# Fitting an antibody to a thyroglobulin type-1 domain

An arginine projects from a helix on this target, offering a positive charge and hydrogen-bond donors beside a hydrophobic patch. The target is a thyroglobulin type-1 domain-containing protein from an unclassified Panagrolaimus, and the binder is an antibody Fv. All structures and outcomes here are computed, and none has been tested experimentally.

Target: MLSKSSFSECLRARQLALIREESYIPECRATGTFQPMQCDRYNGSCFCVDELTGIPFSGTASGPGSPLPLCGLKSLFTCEKLPSKIFCEVDGTIAQKTERWYRRGDHCAMYLHDYCAQQSHIPPIPLRTKSDCQRFCLPPTR

Starting Fv: VH: EVQLQESGPGLVKPGGSLSLSCAASGFDFELTLMSWVRQTPERGLEWVAYIYGNNKTHYAPSTVKGRFTVSRDNAKNTLYLQMNSLTSEDTAVYYCAADPYDGAYVFAYWGQGTLVTVSS VL: DIQMTQSPASLSASVGDRVTITCRASENVYHFLAWYQQKPGKSPKLLVYNGNNLAEGVPSRFSGSGSGTDFSLTISSLQPEDFATYYCQHARVRPQTFGSGTKLEIK

The predicted pose of the binder on its target:
């Protein structure tokens, strides 16, 4: 049987943040996992995190006065390659190519995503780094 | 189950001293910020002090003058408040409080409170 | 220090009523506001933290709203056990301070 005491990563991160008087103090569940939405006390911005690791999902930050981010895992990020597009729907400009990552089998692969700045916060959000894809889309390495 | 219980009530004359304790259970005490809050009918709820698991401390400005000392014993899961040079304005119900999981610098769990009376 | 101003100071209502209590901070506290319920002879109980997050075990008839300086606690359908005093508290910076309370009484 697994001991639940090994799931105290959030509580230790929380204690360190409190001791250091950081502006961001992790919010935890009683199980020791991270709450999906986290907020920075300095400016009141909020962002989504991996519930197991506490690592922020890039591009989820919502500034003060903006609606809070929706941090449902399946409705926020995609591990799939997003469809191509030529034009941005909001302003009709040509979408720009940028590197994004998706899960292909048991590893992450890069692709050129058609990026539109005014739509970049609308889920599903593609993963911006290989590291985020490996953490979010793949099981933990041994 | 989180449980906090303060020591019993105290009566002390002005200028006197009193030591409070709070027994804690049901959470990882060493990882948790522990706090003292007091309450009077006239002034309501006031944060008094808090202490981190590594014994770093902060005090409300009224206690900055060295009258109060918060401490903890992580081996005994016990929080303490030493109060010296007491005045009638220190008469209050004193609560220990814990913030183990969420809502930084909120008071998620409370003891039942203990009355401290400072009068001649 | 950030001052917390609650209104009203007291309020009479009937079971089943919708009740709203307000709290204003003297400075921006973003979402970092908590609400507590206290019954006579009892310690406070956390109801809401971070503006709108319900604490564990709190009935869904309670809701918090607001950000910045203006906050509200709403009870959608008042129950007999809800007659108590309610306090707000900011959690942004030291010293964390409380409002003076709103006493909710049965009409």

That arginine is R14. Target residues carry no prefix, while H: and L: mark the antibody's heavy and light chains, each numbered sequentially. Every step mutates the reference, meaning the best design so far, and is compared with it.

## The aromatic contacts and CDR-H3

Should Y to L at position H:105, Y to F at L:30 and F to Y at L:32 together weaken binding? Yes, the variant is predicted worse, and the starting design stays. Originally, H:Y105 in CDR-H3 rests on L18 and R41, while in CDR-L1, L:Y30 covers N43, G44 and P64, and L:F32 covers C39, D40 and R41. The variant cannot be placed reliably, so its contacts are unknown and no single mutation can be blamed.

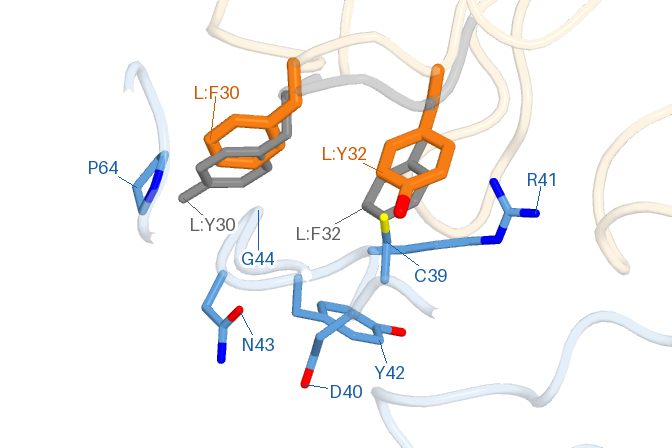
Y to F at L:30 and F to Y at L:32 near C39, R41 and P64, with old side chains gray, new ones orange and target residues blue. In every panel, a dashed line is a polar contact in that particular model; a bond that most other predictions lack is treated as absent in the text.

Is D to M at position H:102 positive, negative or neutral for affinity? Strongly positive, by prediction, and it becomes the reference. The CDR-H3 aspartate lay against E27, whereas methionine only grazes R14. Nearby, H:Y101 settles against C28, the H:G103 backbone hydrogen-bonds to R14, and H:A104 takes over contact with R41 from H:Y105. Removing an acid from beside another acid plausibly relieves repulsion and lets the loop sit better.

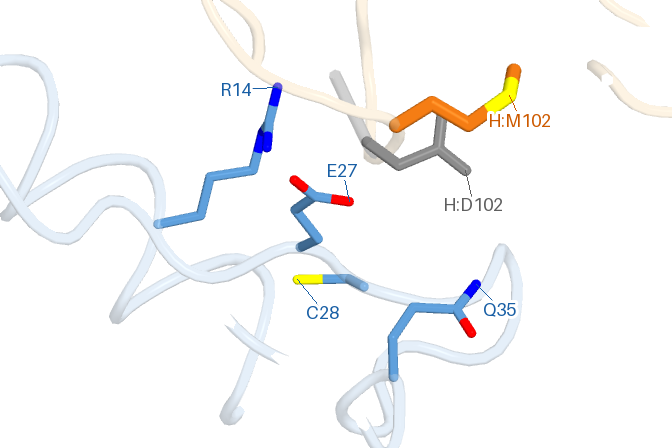
D to M at H:102, with R14, E27 and C28.

Do P to L at position H:100, G to S at H:103 and Y to F at L:30 improve on the reference? No, they are predicted on par and are not kept. Leucine gains a backbone hydrogen bond to R14, which proline only brushed, but H:99 and H:103 lose theirs. Phenylalanine adds Y42 and P64, L:R92 bonds to the backbone of R41 and Y42, and H:A104 leaves R41. Gains and losses may cancel.

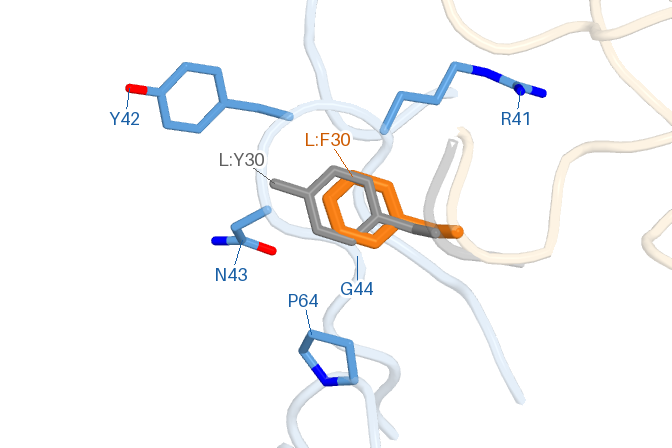
Y to F at L:30, with Y42, N43, G44 and P64.

Do L to F at position H:31, Y to F at H:101 and F to Y at L:32 make a better binder? No, it is predicted far worse and is dropped. In CDR-H1, leucine touched L11, R12 and Q15, but phenylalanine keeps only Q15. H:101 retains its backbone bond to C28 and its contact with A30, while trading packing on C28 and R29 for L11. L:32 loses C39 and G44, keeping R41. Thinner packing could explain the decline, though it is spread across the mutations.

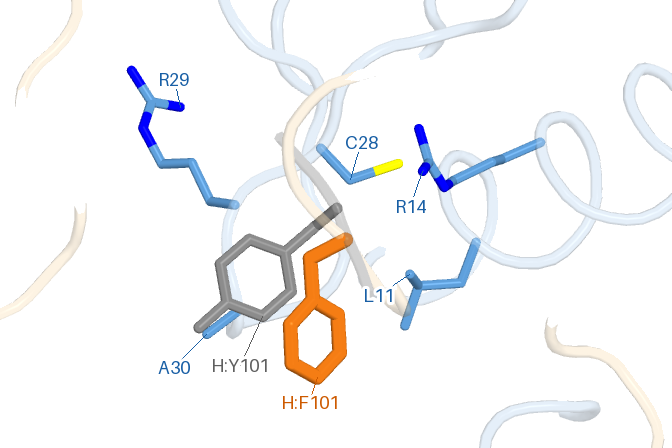
Y to F at H:101, with L11, C28, R29 and A30.

Does Y to F at position L:30, on its own, compromise binding? No, predicted binding is about unchanged, and the reference stays. The ring still lies on N43 and G44 and also reaches P64, suggesting that the hydroxyl contributes little.

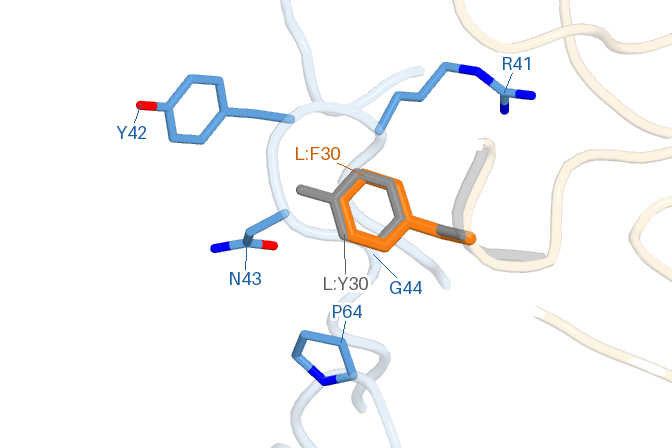
Y to F at L:30, beside N43, G44 and P64.

## CDR-L1 and the loop around R14

Does H to R at position L:31 improve, impair or maintain binding? It likely improves it, and this mutation is carried forward. Histidine in CDR-L1 touched C39 and G44, while the longer, positively charged arginine touches only C39. These contacts do not explain the predicted gain.

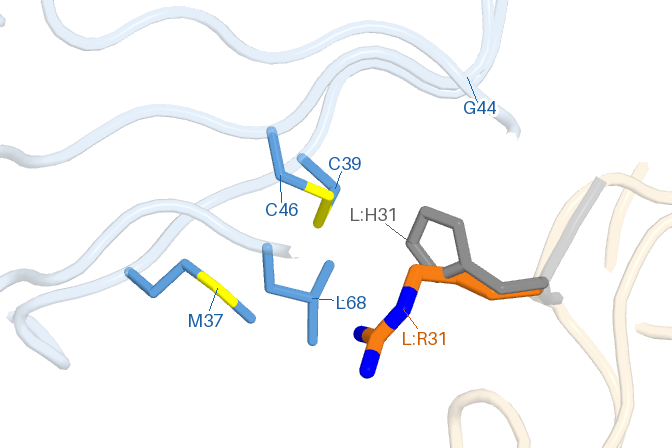
H to R at L:31, with C39, G44 and L68.

Should G to Y at position H:103, R to L at L:31 and F to Y at L:32 weaken binding? Yes, the variant is predicted far worse and is discarded. Previously, the glycine backbone bonded to R14, the arginine touched C39 and the phenylalanine covered C39 through R41. No dependable model of the new complex emerges. Tyrosine at L:32 is common to the losses so far, so its hydroxyl may fit poorly, but it never appears alone.

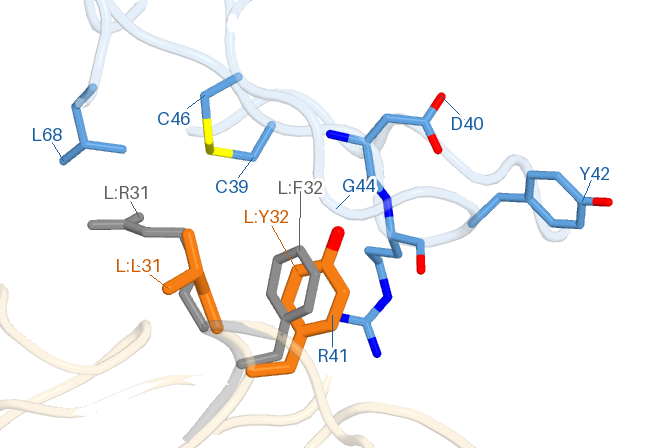
R to L at L:31 and F to Y at L:32, overlaid on the reference pose near C39, D40 and R41.

How do D to N at position H:99, Y to W at H:101 and Y to F at L:30 rate for affinity? Positive, most likely, and all three enter the reference. Asparagine gives up the salt bridge to R14 but keeps the backbone bond. Tryptophan preserves tyrosine's bond to C28 and its packing on C28, R29 and A30, while phenylalanine adds Y42.

Elsewhere, a backbone bond to R14 shifts from H:G103 to H:M102, L:R92 bonds to the R41 and Y42 backbone, and H:K56 and H:H58 loosen their hold on E21. Tryptophan's broader ring may cover its patch better, but the predicted gain belongs to the combination.

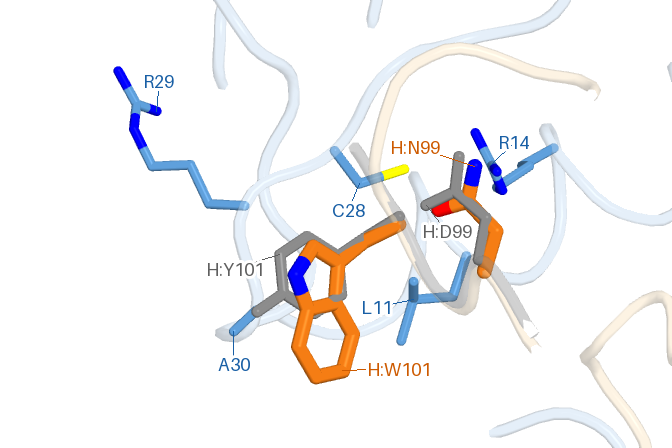
D to N at H:99 and Y to W at H:101, with R14, C28, R29 and A30.

Are E to D at position H:30, W to Y at H:101 and R to S at L:92 an improvement? No, they are a predicted setback and are left behind. Either acid in CDR-H1 merely skims Q15, and tyrosine keeps tryptophan's partners. In CDR-L3, serine loses arginine's hydrogen bonds to the R41 and Y42 backbone, perhaps because it is too short. That loss or the smaller ring at H:101 could be responsible.

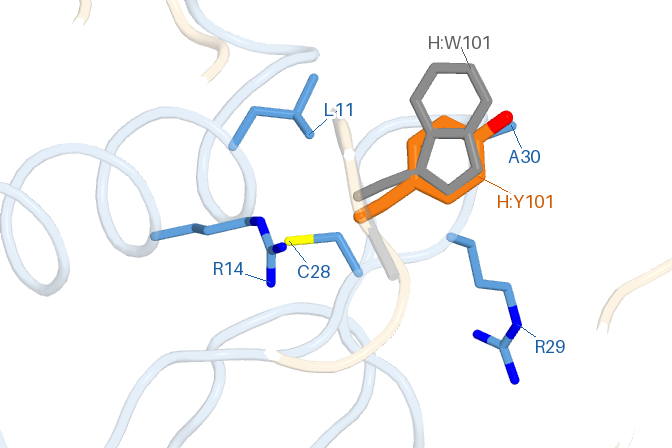
W to Y at H:101, with C28, R29 and A30.

Does A to L at position H:104 give the better binder? No, it is predicted worse, so alanine stays. Leucine keeps alanine's contact with I25 and adds R41, but the backbone bonds from H:P100 to R14 and from L:A91 to R41 disappear. The extra bulk probably nudges neighbouring loops out of position.

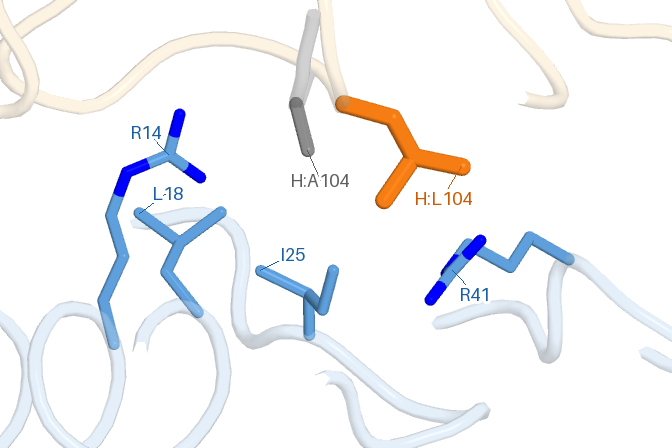
A to L at H:104, with R14, I25 and R41.

## The heavy-chain flank and the charged edges

Does E to D at position H:30 compromise binding? No, binding is predicted intact, and the reference is unchanged. Both acids make only glancing contact with Q15, although L:R92 loses its bond to R41. This suggests that the earlier loss involving this mutation came from H:101 or L:92.

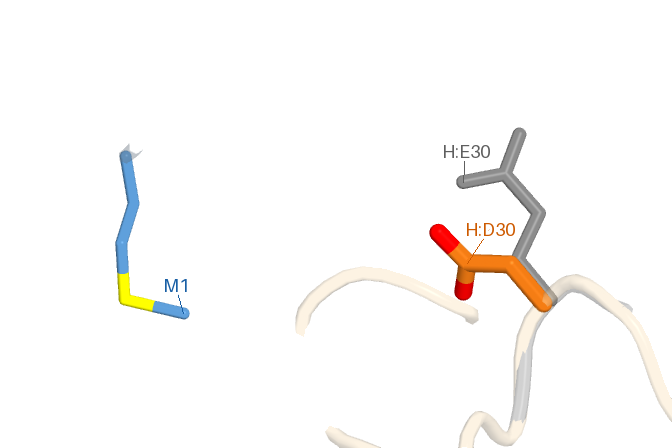
E to D at H:30, with target residue M1.

Do Y to F at position H:52, G to K at H:103 and F to L at L:30 improve, impair or maintain binding? They likely impair it severely and are rejected. The CDR-H2 tyrosine lay on L18 and I19, glycine skirted R14 and E27, and phenylalanine spanned Y42 to G44 plus P64. The variant's position on the target is too uncertain to interpret. Lysine might be repelled by R14 or R41, and leucine offers no flat ring, but neither effect is isolated.

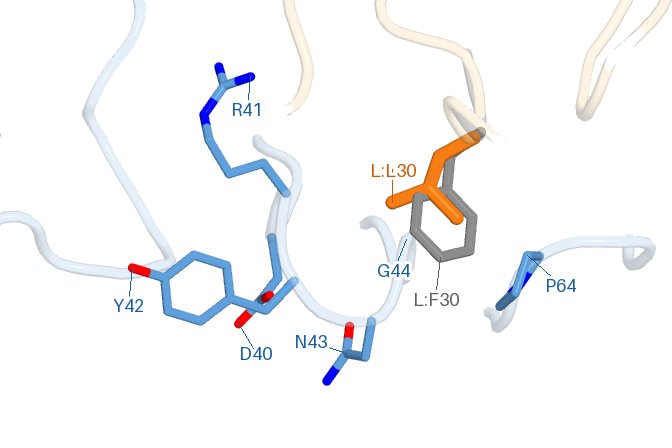
F to L at L:30, overlaid on the reference pose near Y42, N43, G44 and P64.

Should G to E at position H:103 weaken binding? No, it is predicted about the same, and glycine stays. Where glycine hardly met the target, glutamate forms a salt bridge with R41. L:R31 gains L68, while L:F30 loses Y42. The cost of drawing charges out of water may offset the new bridge.

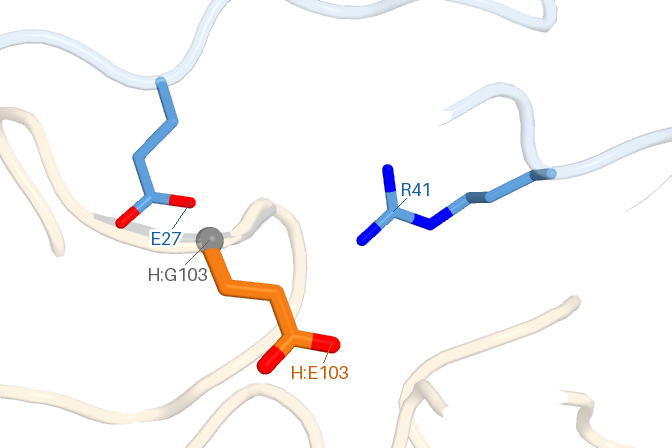
G to E at H:103, with E27 and R41.

Is D to P at position H:28 positive, negative or neutral for affinity? Neutral, most likely, and it is not adopted. This CDR-H1 aspartate had no lasting target contact. Proline rests on L11, as H:W101 now does too, but this peripheral hydrophobic contact seems to add little.

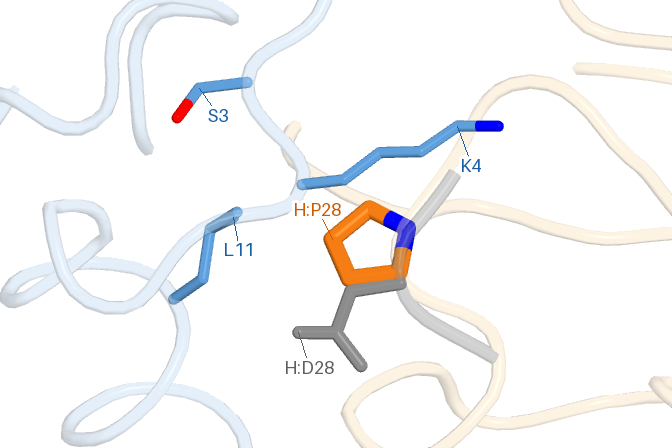
D to P at H:28, with S3, K4 and L11.

Is N to E at position L:50 an improvement? No, it is predicted on par, and asparagine remains. In CDR-L2, a hydrogen bond to E27 gives way to two acids close together. The contacts do not explain why this is tolerated, but they show that an acid near E27 is not always costly.

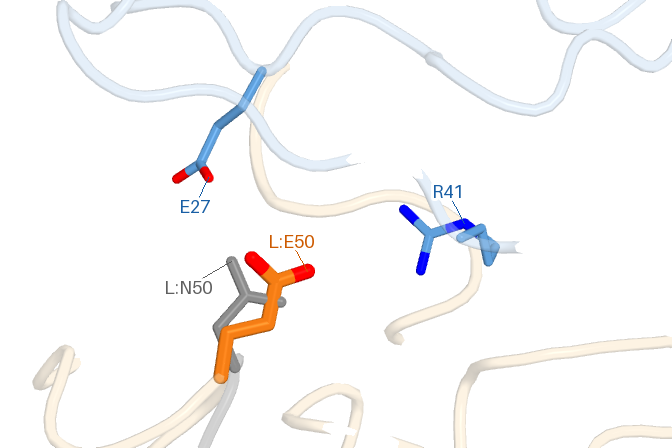
N to E at L:50, with E27 and R41.

## The whole interface

The best design carries H:N99, H:W101, H:M102, L:F30 and L:R31. Its interface is confidently modelled, and it is predicted to bind far better than the start.

Final Fv: VH: EVQLQESGPGLVKPGGSLSLSCAASGFDFELTLMSWVRQTPERGLEWVAYIYGNNKTHYAPSTVKGRFTVSRDNAKNTLYLQMNSLTSEDTAVYYCAANPWMGAYVFAYWGQGTLVTVSS VL: DIQMTQSPASLSASVGDRVTITCRASENVFRFLAWYQQKPGKSPKLLVYNGNNLAEGVPSRFSGSGSGTDFSLTISSLQPEDFATYYCQHARVRPQTFGSGTKLEIK

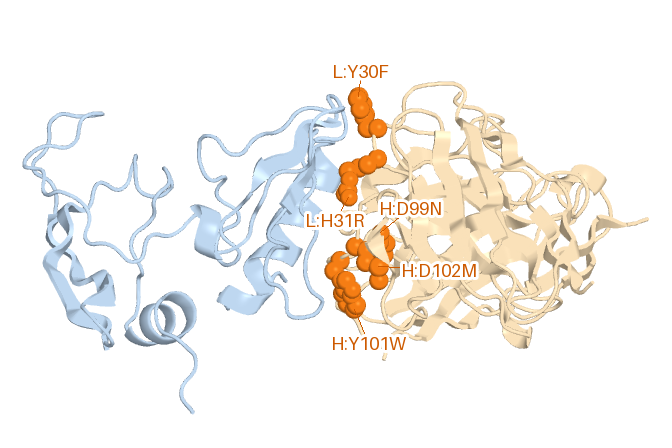
The final complex, with the target pale blue, the binder pale orange and mutated side chains as orange spheres.

The predictions favor a CDR-H3 whose backbone hydrogen-bonds to R14 and C28, with no need for a salt bridge to R14. They prefer uncharged methionine to aspartate at H:102, the clearest single gain, and small alanine to leucine at H:104. A large ring at H:101 covers C28 through A30.

Around that loop, the favored model places H:L31 on L11 and R12, H:Y52 and H:Y105 on the L18 patch, L:F32 on C39 through R41, and an aromatic L:30 on N43, G44 and P64. Arginine is preferred to histidine at L:31 for unclear reasons. L:R92 reaches the R41 and Y42 backbone, while H:K56 and L:R94 pair with E21.

The predictions argue against an acid at H:102 and extra bulk at H:104. Tyrosine at L:32, tyrosine or lysine at H:103, and serine at L:92 also deserve caution, though each lost only alongside other mutations.